# Reading a minibinder interface on an archaeal triphosphatase

How does a small helical protein grip a surface that mixes hydrophobic groups, charges and exposed backbone? Covering a nonpolar patch releases ordered water, but covering a polar group is costly unless the binder offers it a new partner. Our target, a probable inosine/xanthosine triphosphatase from Archaea, presents all of these side by side.

Target sequence: MRVAVGSTNPTKVKAVEEIMREFYGDVEVIAVEVDSEVGDQPIGLEKTIEGAINRAKKALKKGNADLGVGIEAGLYKVPYSITGYMDIQFCAIVDREGKITLGHGPGFEYPPYAVERVLREGVEVALPMSELSGDRELKKTIGAIGFLTRGKLLRKELNKLAVLMAMIPRINEELYFGR

The binder has 65 residues and faces the target with two helices and the loop between them.

Starting binder: HLNLTESEAETALAAAQKRAFELIALAMQAPEPGTMTPAEDREWRFLMRLIGRLVKYLHDMRKAR

All structures and binding outcomes here are computational predictions, and none has been measured. Each mutant is built from, and compared with, the best design so far, which we call the reference. Mutations are always in the binder.

## The E121 edge and the R150 flank

As a variant of the starting reference, H59L is predicted to be a weaker binder. H59, on helix 2, rests against the target's Y113 and R117 and forms a hydrogen bond with its E121. Leucine keeps the nonpolar contacts but has no side-chain donor for the carboxylate. The lost hydrogen bond is the likely cost, and H59 stays.

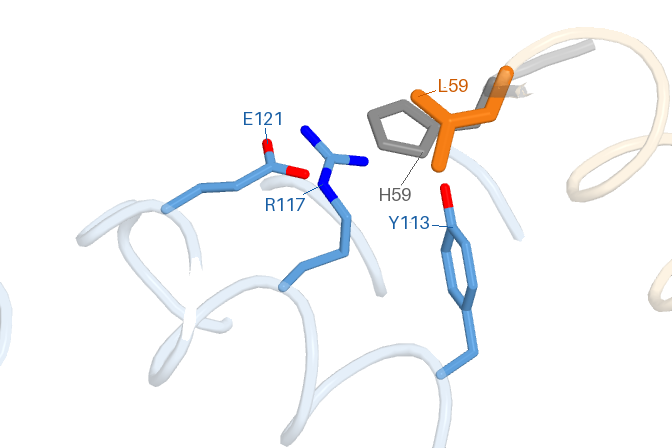
H59L beside the target's Y113, R117 and E121, with the old side chain in gray, the new one in orange and target residues in blue. Here and below, any dashes link polar atoms that lie close in one sampled model; a bond that most other predictions lack is treated as absent in the text.

With M36S, binding is expected to stay about level with the reference. M36, in the loop, lies against the target's R150, which the shorter serine only grazes. Meanwhile, the backbone of binder G34 gains a hydrogen bond to target K152. The changes may offset each other, or the methionine contact may be worth little. The reference keeps M36.

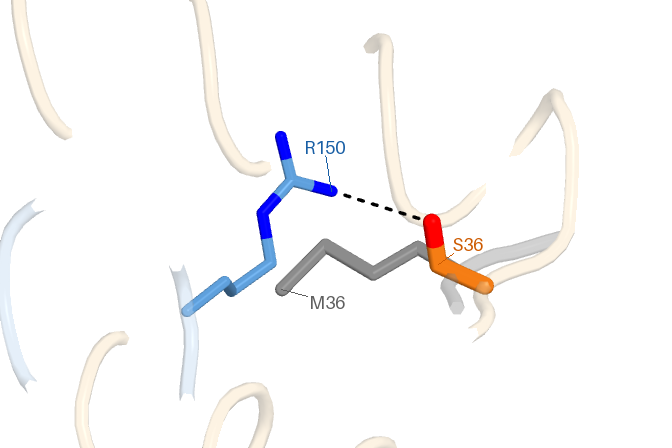
M36S next to the target's R150.

Once A27F is introduced, the predicted interaction weakens. A27, on helix 1, hardly reaches the target's R150. Phenylalanine does settle against that arginine, but binder W44 loses its contact with target F147. A contact added in one place can disturb another, and the mutation is dropped.

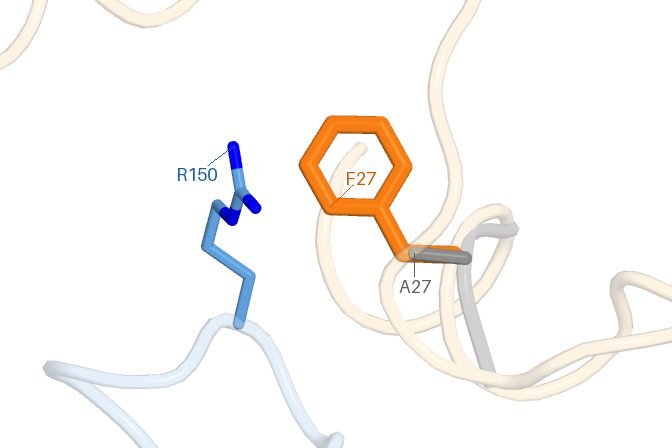
A27F alongside the target's R150.

## Along the two helices

Engineered into the reference, F21N tightens predicted binding. F21, on helix 1, spreads over the target's S133, D135, I142 and F147. Asparagine gives up that packing and instead forms a hydrogen bond to the backbone of S133, while binder Q17 loses its bond to the backbone of target L132. The ring's surroundings are partly polar, so a smaller polar side chain may fit more comfortably despite touching less. F21N becomes the new reference.

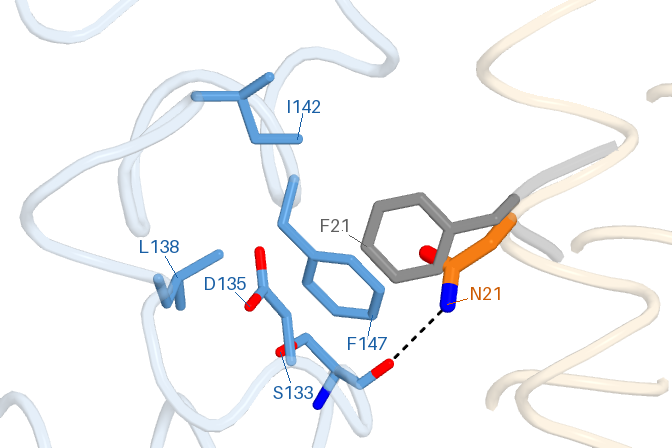
F21N among the target's S133, D135, L138, I142 and F147.

The next mutant modeled is A27N, and it appears to impair binding. Where alanine makes only glancing contact, asparagine forms a hydrogen bond to the backbone of target R150, and binder M28 picks up target I142. These gains do not explain the result. Since both an aromatic and a polar replacement fare worse, position 27 may simply favor a small residue. Alanine stays.

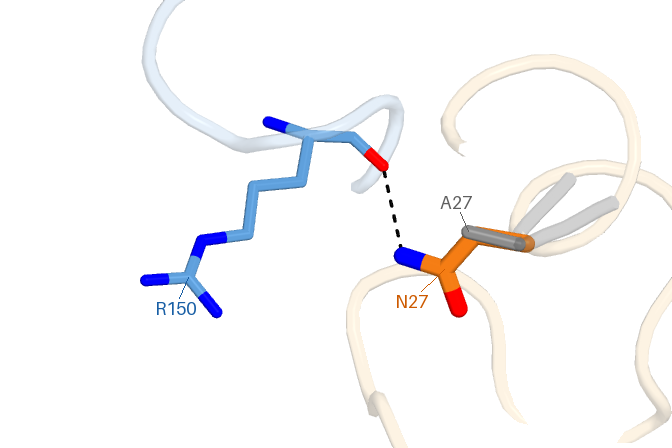
A27N near the target's R150.

As a variant of the reference, V55D is predicted to be a much weaker binder. V55, on helix 2, nestles against the target's Y113, E131 and L132. Aspartate loses this packing and brings its negative charge close to that of E131. Repulsion and the cost of dehydrating a carboxylate probably both contribute. Elsewhere, binder Q17 regains its bond to target L132, and binder I24 and M28 reach target I142, but these do not rescue the mutant. V55 is retained.

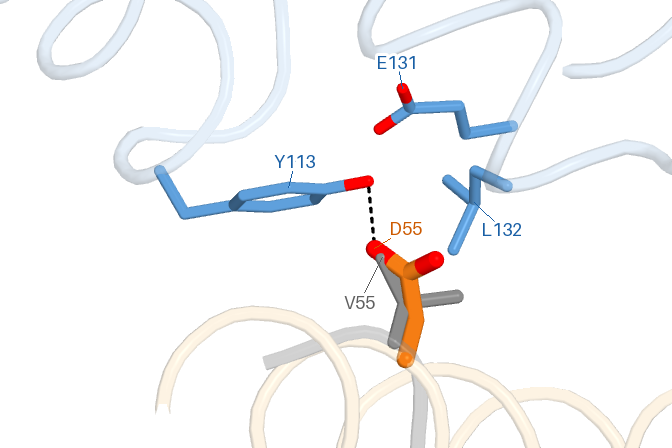
V55D facing the target's Y113, E131 and L132.

With M28K, binding is expected to decrease relative to the reference. M28, on helix 1, covers the target's G151 and L154, whereas lysine only skims them and I142. Both side chains are long and flexible, but lysine ends in a charge that prefers water, which plausibly keeps it from settling on this nonpolar spot. Methionine stays.

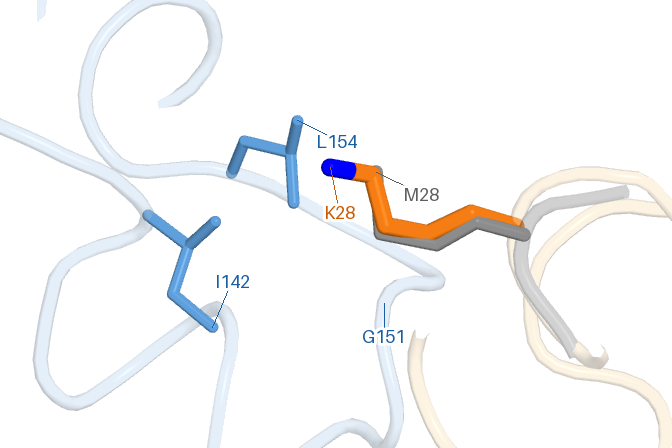
M28K near the target's I142, G151 and L154.

Once Q17L is introduced, the predicted interaction weakens sharply. In the reference, Q17 on helix 1 forms a hydrogen bond to the backbone of target E131 and lies against S133 and G134. Leucine keeps only the G134 contact. Binder I24 also slips off target R150, although binder K56 gains contact with target Y113. The exposed backbone seems to need a hydrogen-bonding partner, which a hydrocarbon side chain cannot be. Q17 remains.

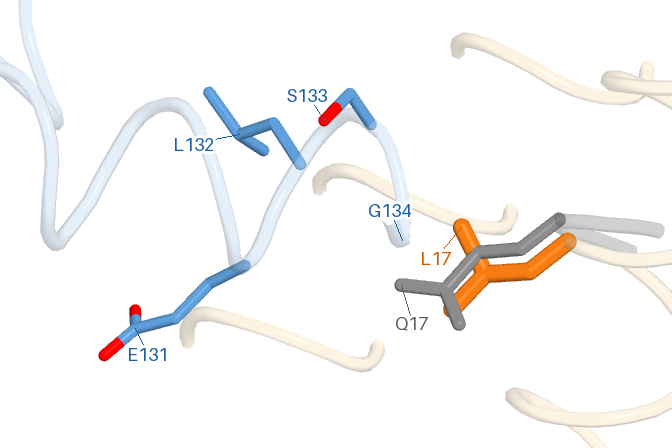
Q17L at the target's E131, L132, S133 and G134.

## The connecting loop

Engineered into the reference, G34H loosens predicted binding. G34 sits in the binder's loop, lightly brushing the target from T149 to K152. Histidine retains only a faint contact with K152. Glycine allows close approach and backbone angles that are hard for other residues to adopt, and either property could matter here. The mutation is discarded.

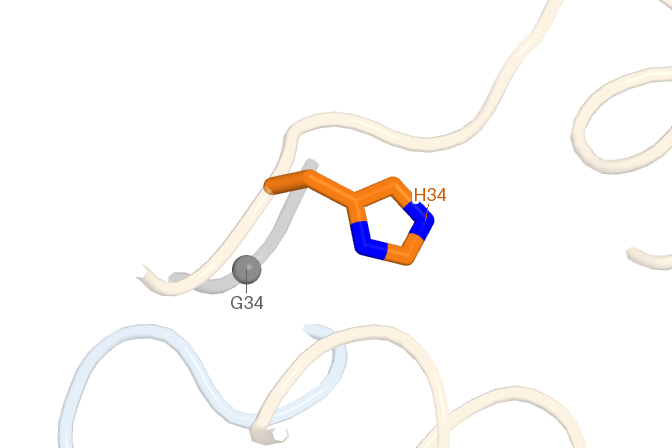
G34H, with the old binder laid onto the new pose and no target residue close enough to be drawn.

The next mutant modeled is G34Q, and it appears to impair binding. In place of glycine's light contacts, the residue makes a backbone hydrogen bond to target K152, and binder I24 gains contact with target I142. The contacts alone do not account for the decline. With two different side chains faring worse, the loop's shape may depend on glycine, which is kept.

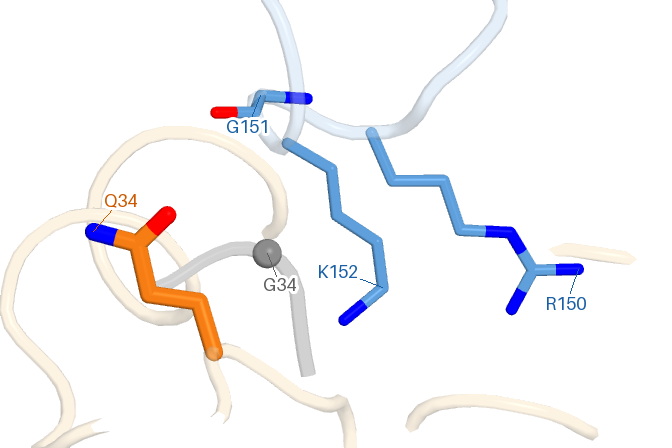
G34Q beside the target's R150, G151 and K152.

## Around S133 and F147

As a variant of the reference, N21T is predicted to be about as effective a binder. Threonine loses asparagine's hydrogen bond to the backbone of target S133 and only just reaches that residue, while binder I24 gains contact with target I142. This refines our reading of F21N: the hydrogen bond seems dispensable, and replacing the bulky ring with something small and polar may be what counts. The reference keeps N21.

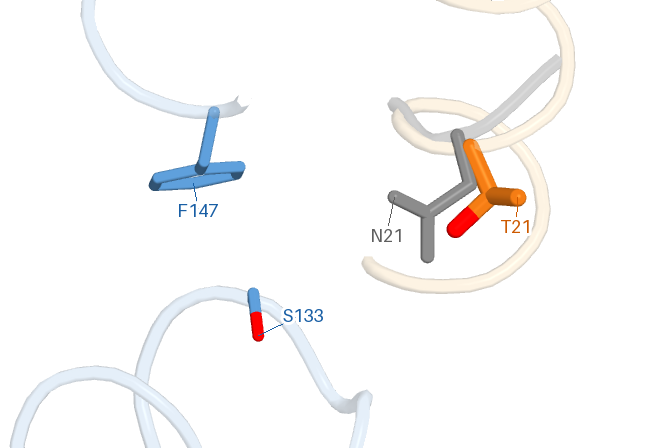
N21T near the target's S133 and F147.

With W44Q, binding is expected to increase relative to the reference. W44, on helix 2, lies against the target's F147 and R150, whereas glutamine keeps only a light touch on R150. At the same time, binder Q17 recovers its hydrogen bond to the backbone of target L132. Removing the large indole may let the helices seat better, although the contacts cannot establish this. W44Q is carried forward with F21N.

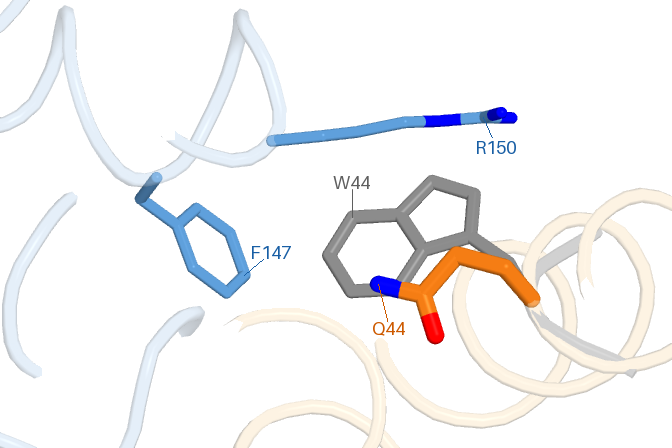
W44Q beside the target's F147 and R150.

Once Q17D is introduced, the predicted interaction weakens greatly. Q17 in this reference forms hydrogen bonds to the backbone of target E131 and L132 and lies against S133 and G134. The mutant cannot be placed reliably on the target, so its contacts are unknown. Aspartate is shorter, lacks an amide donor and would bring negative charge near E131. Together with Q17L, this suggests that the site needs glutamine's reach and donor group, and that polarity alone is insufficient. Q17 stays.

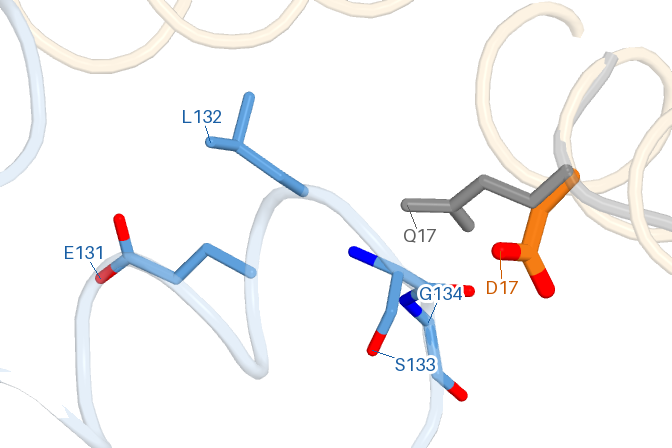
Q17D, with the mutant laid onto the earlier design's pose, near the target's E131, L132, S133 and G134.

## Helix 2 and its neighbors

Engineered into the reference, A27Q+D41E+H59Y+K63Q loosens predicted binding considerably. On helix 1, Q27 has as little contact with target R150 as alanine does. On helix 2, E41 preserves the salt bridge of D41 to R150, and the unchanged Q44 moves against that arginine. Y59 keeps histidine's contacts with target Y113 and R117 and its hydrogen bond to E121, and also leans on E121. Q63, however, loses the salt bridge that K63 makes with E121. That loss and the larger residue at position 27 are both plausible causes, but this mutant cannot separate them from the other changes. None of the four is kept.

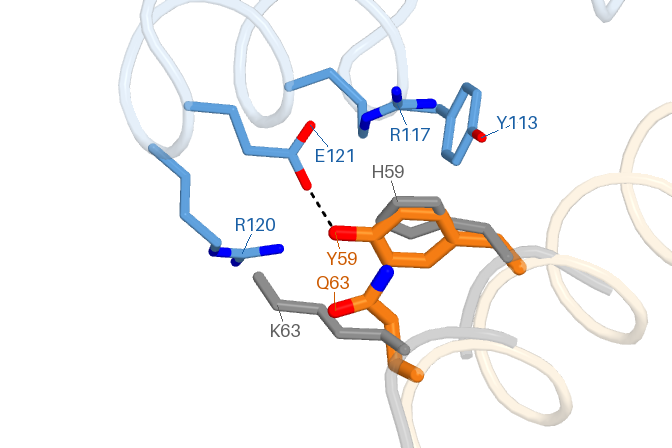
H59Y and K63Q near the target's Y113, R117, R120 and E121.

The next mutant modeled is P33R+E40Q+R45L+K56E, and it appears to enhance binding. In the loop, P33 only brushes the target's G151 and K152, whereas arginine forms hydrogen bonds to the backbone of both and a salt bridge to E157. On helix 2, R45L removes a positive charge from beside target R150, leaving a leucine in slight contact. Position 56 rests on target Y113 as either lysine or glutamate, and position 40 has no lasting target contact before or after. Binder Q44 also settles against R150. The new polar contacts and the relief of repulsion are reasonable explanations, but no mutation is tested alone. All four enter the reference.

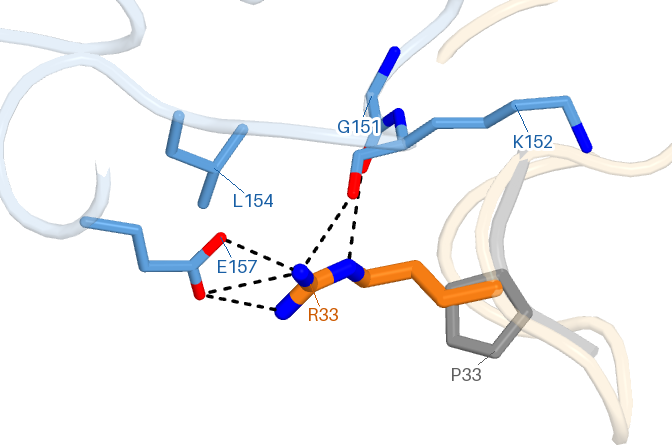
P33R with the target's G151, K152, L154 and E157.

As a variant of this reference, Q44A is predicted to be a weaker binder. Q44 now lies against target R150, which alanine scarcely reaches, and a new contact between binder M28 and target I142 does not compensate. Taken with W44Q, this suggests that position 44 favors an intermediate size, long enough to meet the arginine without the bulk of tryptophan. Glutamine stays.

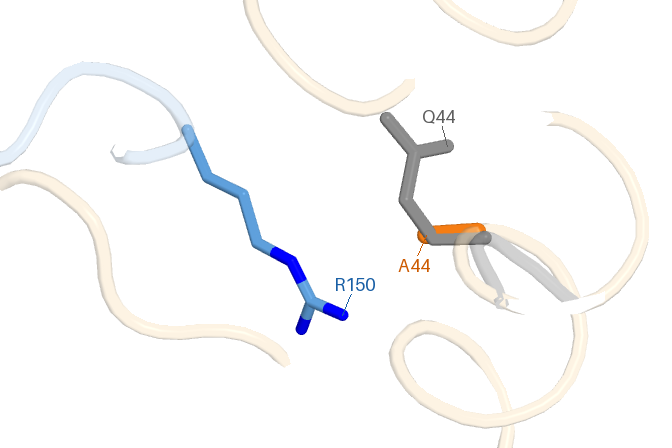
Q44A next to the target's R150.

## The whole interface

The best design overall carries F21N+P33R+E40Q+W44Q+R45L+K56E. It is predicted to bind far better than the starting design, and its interface is modeled with confidence.

Final binder: HLNLTESEAETALAAAQKRANELIALAMQAPERGTMTPAQDREQLFLMRLIGRLVEYLHDMRKAR

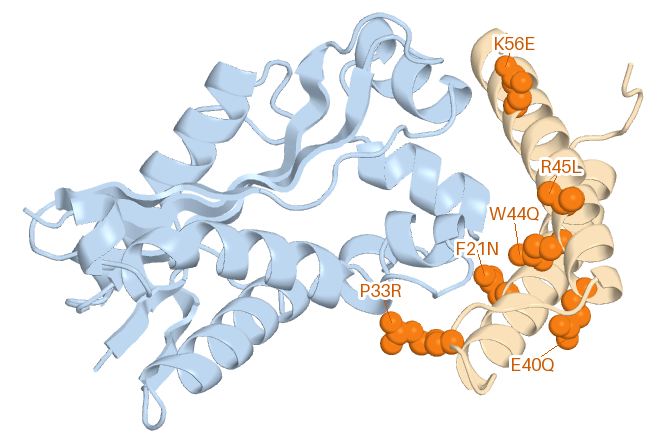
The final complex, with the target in pale blue, the binder in pale orange and the side chains that differ from the start as orange spheres.

What does this target want from a binder? The predictions favor hydrogen-bond donors placed precisely: above all glutamine at binder position 17, facing the backbone of target E131 and L132, and also histidine at 59, facing target E121. They favor nonpolar side chains at 55, against target Y113, E131 and L132, and at 28, against target G151 and L154. Binder I24, M48 and I51 complete the packing around target F147 and L132, although none is varied here.

Around target R150, the favored arrangement is a salt bridge from binder D41, a medium-sized glutamine at 44, alanine at 27 and glycine at 34, with either methionine or serine at 36. Arginine at 33, reaching target E157, and an uncharged residue at 45 belong to a favorable combination, though their separate contributions are unknown. Position 21 does best with a small polar residue.

The predictions argue against acidic side chains near target E131, a lysine at 28, loss of the donors at 17 and 59, and bulky aromatics at 21, 27 and 44. At this site, adding contacts does not by itself improve predicted binding, and each side chain has to suit the space and chemistry it faces.